Side-chain requirements for a minibinder against the bacterial UPF0102 protein A2W70_00760

The chemical problem at this site is to cover nonpolar side chains while also satisfying the charges and exposed backbone that lie among them. Burying a polar group costs it its water, so a binder must supply a partner in return. The target is the bacterial UPF0102 protein A2W70_00760, and the binder is a miniprotein of 85 residues. All structures and binding outcomes described here are computed, and none has been tested by experiment.

Target sequence: MTKVTLGKYGEDLACRYLQKQGYKILERNFRIRGGEIDIVAIDGQTLVYVEVKARTSYQFGLPEESITPFKIKFLQRAAKFYRNNRRNLPELERIDVVAVDLIDSQNPQFRLIKNAAF

Starting binder sequence: MKENVVVLDFRVFRLIMQIKLSLAEKIFGKSEEAREFYKDSQRFYKRIMMEVDDETGLVKMSKEDFKEFIEILKKLIELLKKASQ

Modelled complex:
């Protein structure tokens, strides 16, 4: 599975997983110059910016431990622009990480890390 | 350059702030005071994180930043005590 295909497949799985967890998906792949958000969703009264991490092997650390200062700034920039042109969004906001484990591609495993940054 | 009094790894700062924000989120709807606290602390977190050095991962807080950080932690404790009553 290529890196591009793994990322796209992982996002599809993450989106379905989040819906099962009660999230309402608002948008996918929101992009601006210098910022990107994989999934924008609502969880109850909270606007959630979701980073998806998909893997096919065990590697270093927990998925939230791979979030760099650059990535946080990247997400914060995109989140600011997302709000600027929209009304009636929840005041609470956070960043979540969905780790998608595809070591057994026939049995995907998910870990939701709420409030991983922000 | 501002005068720095605290220097720490961004992961340590993030961990402390994530714990604080998670607790603040639980009390968000309990009062207008808790709601304003959440918003103020979130603004502080975002501002400090925007200043983190991408290469070193170091968070540097001025005297004013550190004072604000401490006040946020004190306020959290106060609000949690009120919510437990």

The starting binder presents two helices and a loop. In helix 1, F10 rests on target T68, P69 and I72, R14 and Q18 hydrogen-bond to target backbone, and E25 pairs with target R94. Helix 2 runs past target E91, L92 and E93 and the C-terminal F118, and the following loop meets target P69, F70 and K73. Every substitution is made in the binder, and each variant is compared with the template, the best design up to that point.

The variant R14W/V52L is predicted to bind far worse than the starting design. In the template, R14 hydrogen-bonds to the backbone of target E64, while the loop residue V52 touches target P69 and bonds through its backbone to target K73. The variant yields no reliable model of the complex. Tryptophan may be a poor replacement for a flexible, charged donor, but its effect cannot be separated from that of the larger leucine.

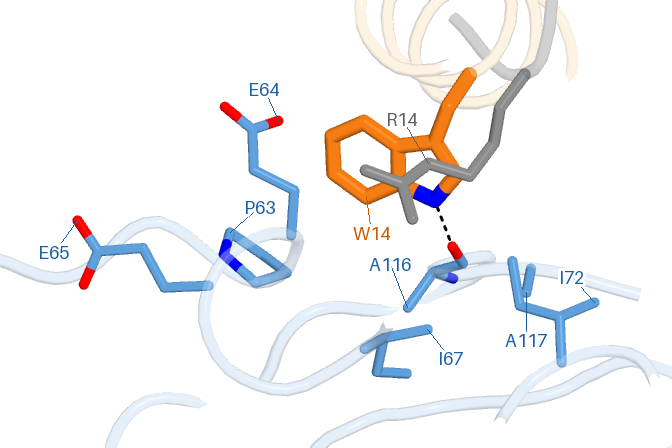
R14W near target E64, I67 and A116, with the old side chain in gray, the new one in orange and target residues in blue. Throughout, dashed lines are the polar contacts of just the one model drawn; a bond that most other predictions lack is treated as absent in the text.

E25S/Y38N/Y45D is predicted to diminish binding sharply. It removes the links from E25 to target T46 and R94, along with two helix 2 tyrosines, Y38 against target L92 and Y45 against target A117 and F118, both of which also bond to backbone. No dependable placement emerges. Three shorter polar residues probably cannot supply the same reach and nonpolar surface.

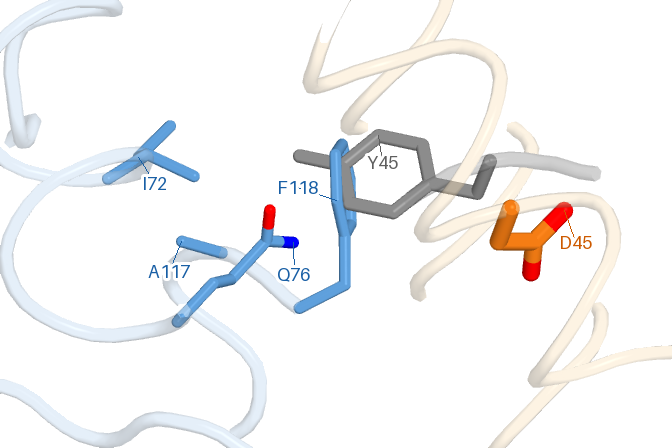
Y45D with target I72, Q76, A117 and F118.

Q18N leaves predicted binding about the same. The helix 1 glutamine bonds to the backbone of target N115 and A116, whereas asparagine, one methylene shorter, keeps only the bond to N115 and lies against that residue. The bond to A116 therefore seems dispensable, and the template is kept.

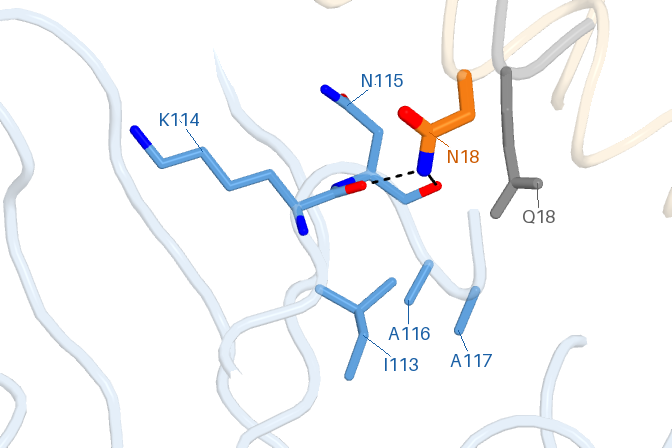
Q18N beside target residues I113 to A117.

The calculation is similarly indifferent to Y45H/M50E. In helix 2, H45 only grazes target A117, and E50 keeps the backbone bond to target K73 without the methionine's packing on K73 and target Q76. Binder Q18 and Y38 lose backbone hydrogen bonds, while binder R14 and L21 gain contact with target A116 and N115, respectively. These gains may offset the losses, but neither substitution is adopted.

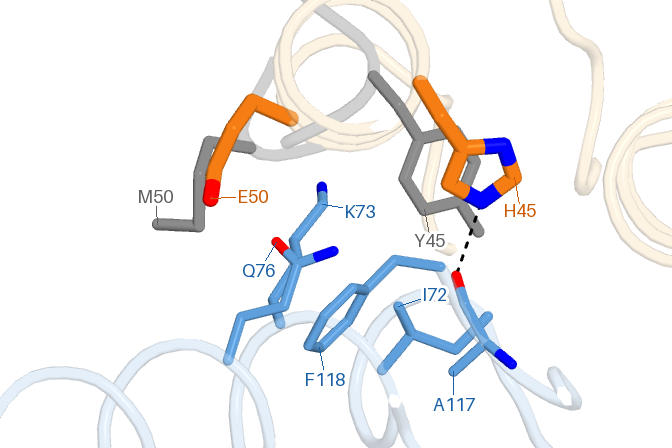
Y45H/M50E with target I72, K73, Q76, A117 and F118.

With S22N/Y38F, predicted binding is stronger, and this variant becomes the template. S22 in helix 1 scarcely reaches target N115, but the longer asparagine hydrogen-bonds to it. F38 lacks the hydroxyl for a bond to the backbone of target E93 and now only brushes target L92. Nearby, binder Q18 switches its hydrogen bonding to the backbone of target K114, and binder L21 settles on N115. The new pairing of amides is a plausible source of the gain, although neither substitution is tested alone.

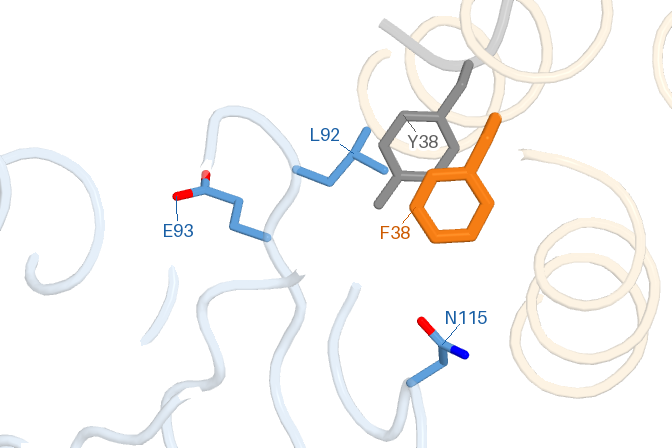
Y38F beside target L92, E93 and N115.

F28A is predicted to boost binding further and is carried forward. The helix 1 phenylalanine lies against target L92, a contact that alanine almost abandons. Binder E25, however, gains a hydrogen bond to target T46 and escapes the like charge of target D43, and binder M49 reaches target P69, although binder E36 comes close to the acidic target E91. Removing the ring may let the helices seat more comfortably, which would make its contact less useful than it appears.

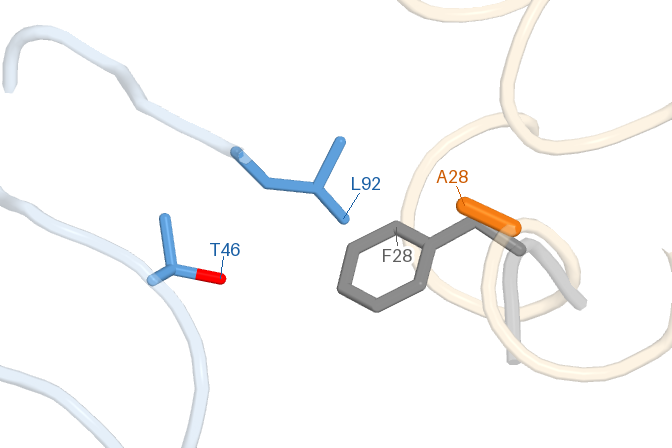
F28A with target T46 and L92.

L8I/G29L/Y45R is strongly disfavored by the calculation. Strand position 8 has no lasting contact with the target in either form, and L29 adds one with target Q45. R45 bonds to the backbone of target N115 and F118 but gives up the tyrosine's packing on target A117. Binder Q42, M49 and D54 also lose packing on target F118, P69 and F70, respectively. The new hydrogen bonds apparently do not compensate for these changes.

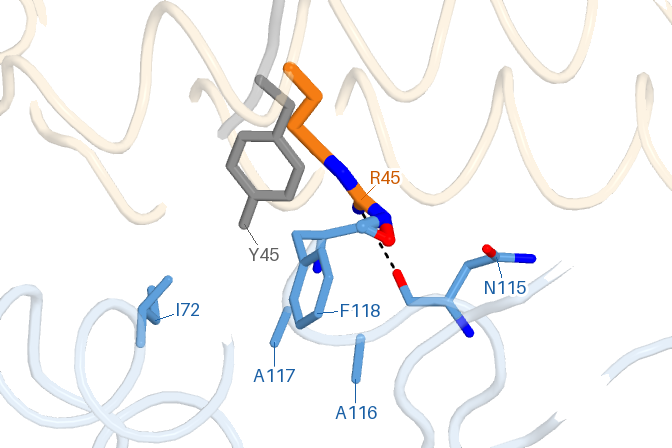
Y45R with target I72 and residues N115 to F118.

Predicted binding is also much weaker for F10L/K46P/M50L. L10 does not hold the target patch of I67, T68, P69 and I72 that the phenylalanine covers. P46 still touches target F118 but loses the lysine's packing on target Q76 and its salt bridge to target E93, while L50 stays on target K73 as methionine does. Proline lacks a backbone NH and may also distort helix 2, so either it or the missing ring could explain the result.

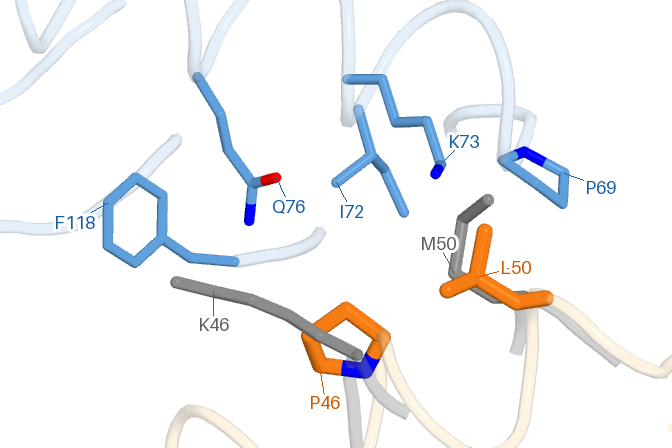
K46P/M50L near target K73, Q76 and F118, with the old binder superimposed on the new pose.

G29L alone makes no appreciable difference to predicted binding, and the template stays as it is. Leucine gives helix 1 a contact with target Q45 that glycine lacks, but touching this polar residue seems to be worth little. The result suggests that the earlier loss with L8I/G29L/Y45R comes from one or both of the other substitutions.

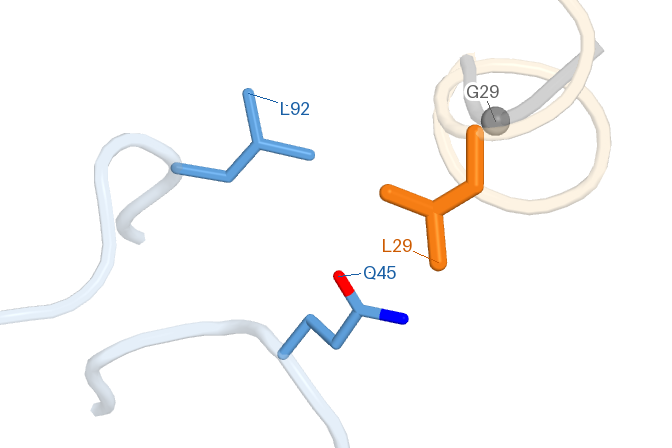
G29L with target Q45 and L92.

Q18R/G29L/T56G is predicted to bind better, and all three substitutions enter the template. R18 gives up the glutamine's bond to the backbone of target K114 and stretches across target I113, N115 and A116, a role that suits its long aliphatic stem. L29 again meets target Q45, and the loop residue G56 comes just within reach of target P69. Binder R14 gains a bond to the backbone of target I67, and binder D54 forms a backbone-to-backbone bond with target F70. Since G29L alone is neutral, the gain probably depends on the arginine, the freer loop or both.

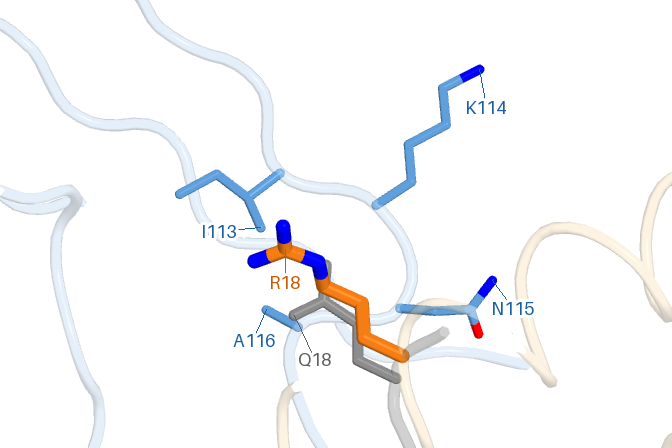
Q18R beside target I113, K114, N115 and A116.

N22Q/D54E, which lengthens two side chains by one methylene each, is predicted to diminish binding. Q22 retains its contacts with target K114 but loses the hydrogen bond to target N115. In the loop, E54 keeps neither the aspartate's hold on target F70 nor its salt bridge to target K73, and binder V52 loses its own bond to K73. Because the functional groups are unchanged, length is the likely problem at one or both positions.

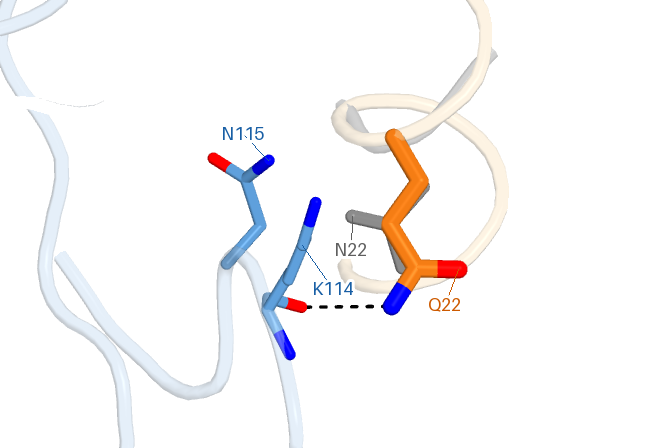
N22Q with target K114 and N115.

The calculation heavily disfavors F38Q/Q42F. Q38 still lies against target L92, but F42 replaces the glutamine's hydrogen bond to the backbone of target E93 with packing on E93 and target R94. Binder R14, M17 and L21 gain contact with target F118, while binder R18 loses target I113 and A116 and binder N22 loses its bond to target K114. The pattern suggests a rearrangement around the target's C-terminus that costs helix 1 some useful contacts.

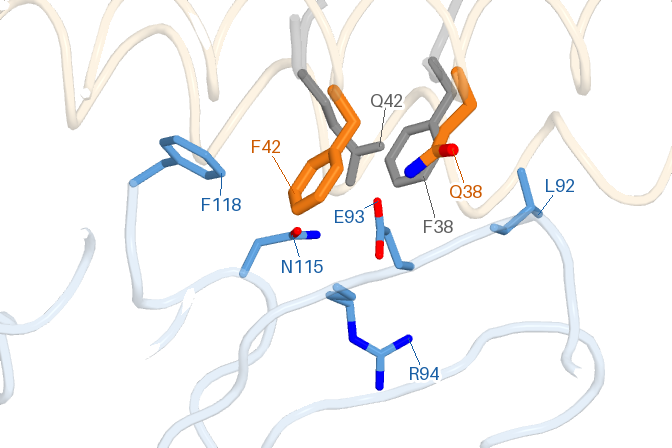
F38Q/Q42F with target L92, E93, R94, N115 and F118.

R14Y/G56I is predicted to bind much worse than the template. R14 bonds to the backbone of target I67 and A116, and tyrosine keeps the A116 bond but turns from I67 toward target E65 and S66. I56 makes no lasting contact. Binder F10, R18 and N22 each lose an interaction, with target P69, N115 and K114, respectively. The ring may misalign helix 1, or the branched isoleucine may restrict the loop.

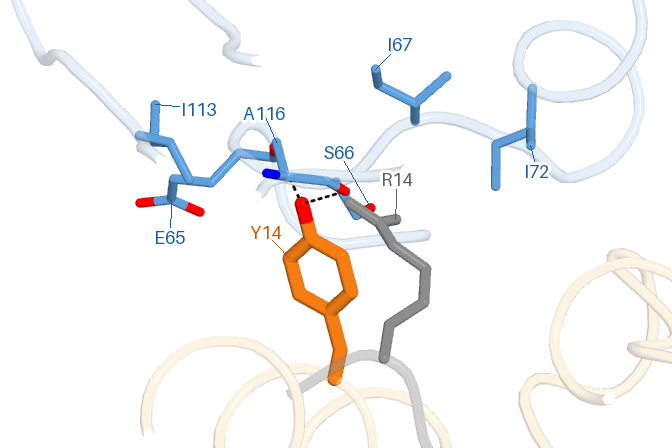
R14Y with target E65, S66, I67 and A116.

Q42F on its own makes predicted binding far weaker. The ring again lies on target E93, R94 and F118 with no hydrogen bond to the E93 backbone, and binder R14 and L21 again pick up F118. This substitution is thus sufficient for a large loss without F38Q. A likely reason is that the ring crowds the site while covering a polar group that it cannot satisfy.

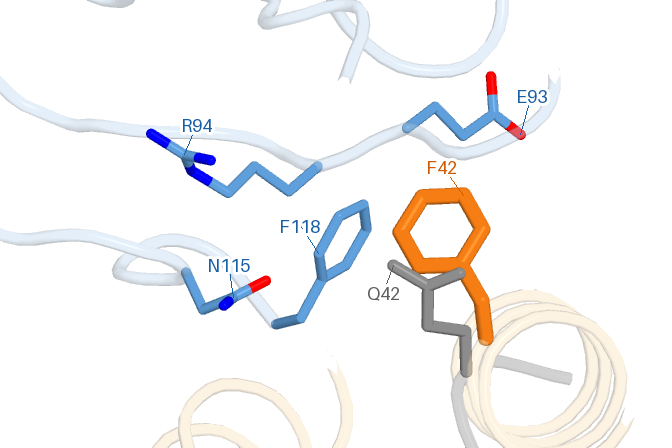
Q42F beside target E93, R94, N115 and F118.

L29Q/Q42D is predicted to diminish binding greatly. In the template, L29 touches target Q45, and Q42 bonds to the backbone of target E93 while resting on target F118. The variant cannot be placed on the target with confidence, so any explanation is tentative. Aspartate is shorter than glutamine, lacks its amide donor and would bring a negative charge toward E93, which makes it the likelier cause.

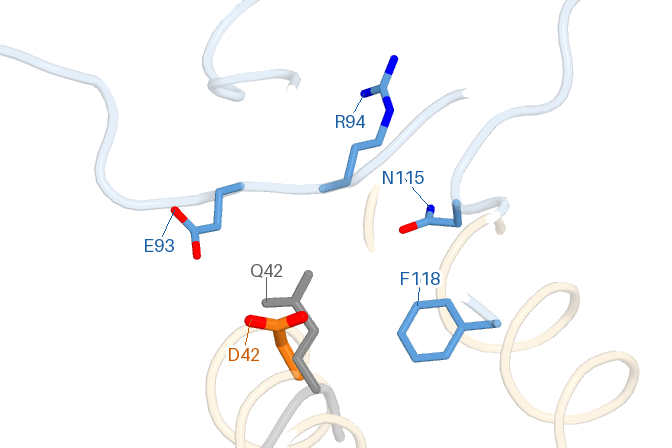
Q42D with target E93, R94, N115 and F118.

For R14V/Q42R, predicted binding is far weaker. R42 keeps the backbone bond to target E93 and adds a salt bridge, but no longer rests on target F118. V14 touches F118 and cannot make the arginine's bonds to target I67 and A116, and binder Y45 loses target A117. Complementary charge at position 42 is evidently not enough in this combination, although the loss of R14 may account for much of the result.

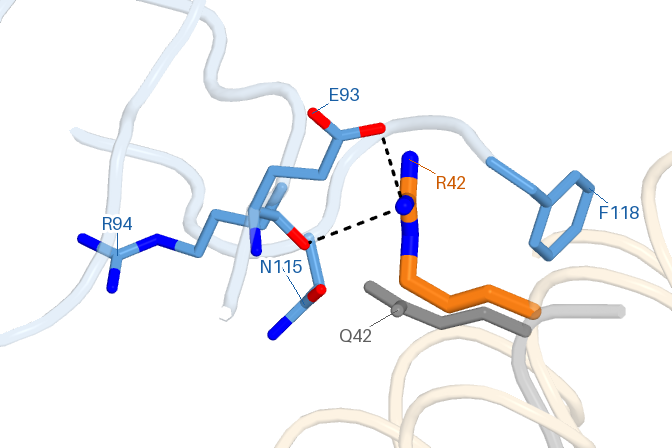
Q42R near target E93, R94, N115 and F118.

F10S/F38W/Y45L is strongly disfavored by the calculation. S10 leaves the target patch of T68, P69 and I72, W38 remains on target L92, and L45 touches target F118 but not A117. The binder shifts as a whole, losing the bonds from R14 to target I67 and from N22 to target K114 and bringing its E25 near the like charge of target D43. As with F10L, loss of the ring at position 10 is a plausible contributor, though it is not isolated.

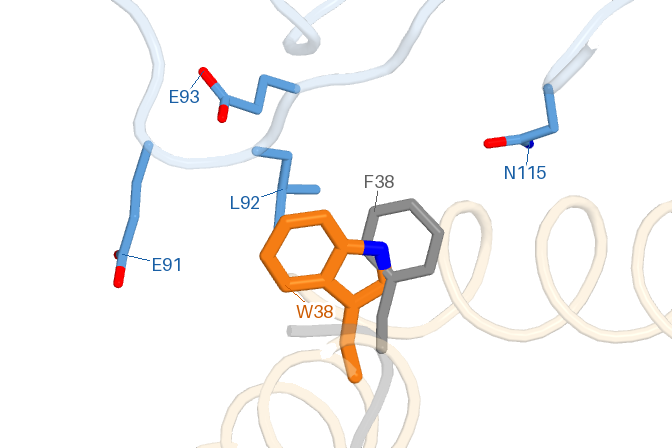
F38W with target E91, L92, E93 and N115.

The best design overall carries Q18R/S22N/F28A/G29L/Y38F/T56G. It is predicted to bind far better than the starting design, and its interface is modelled with confidence.

Final binder sequence: MKENVVVLDFRVFRLIMRIKLNLAEKIALKSEEAREFFKDSQRFYKRIMMEVDDEGGLVKMSKEDFKEFIEILKKLIELLKKASQ

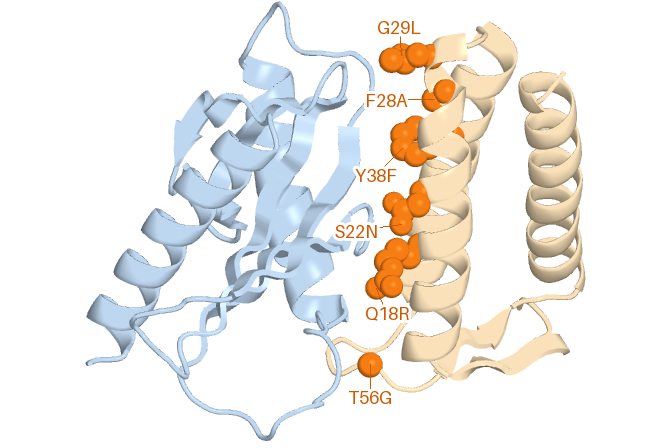
The final complex, with the target in pale blue, the binder in pale orange and side chains that differ from the start as orange spheres.

The predictions favor a binder that combines nonpolar packing with polar side chains of the right length. In helix 1, this means phenylalanine at position 10 over target P69 and I72, arginine at 14 for target backbone, a long side chain at 18 across target I113 to A116, asparagine at 22 for target N115 and glutamate at 25 for target R94. In helix 2, it means basic residues at 35 and 39 beside target E91, phenylalanine at 38 on target L92 and glutamine at 42 for the target E93 backbone. Position 45 appears to prefer a ring beside target A117, with histidine tolerated in one combination. In the loop, V52 and a short acid at 54 hold target P69, F70 and K73, with glycine nearby at 56.

The predictions disfavor phenylalanine at binder position 42 most clearly, and prefer alanine to phenylalanine at 28. These two preferences rest on single substitutions, whereas the others are inferred from combined changes or from modelled contacts. With that reservation, the calculation argues against removing F10 or R14, lengthening N22 and D54 together, placing a charge at 42 or 45, or putting proline in helix 2.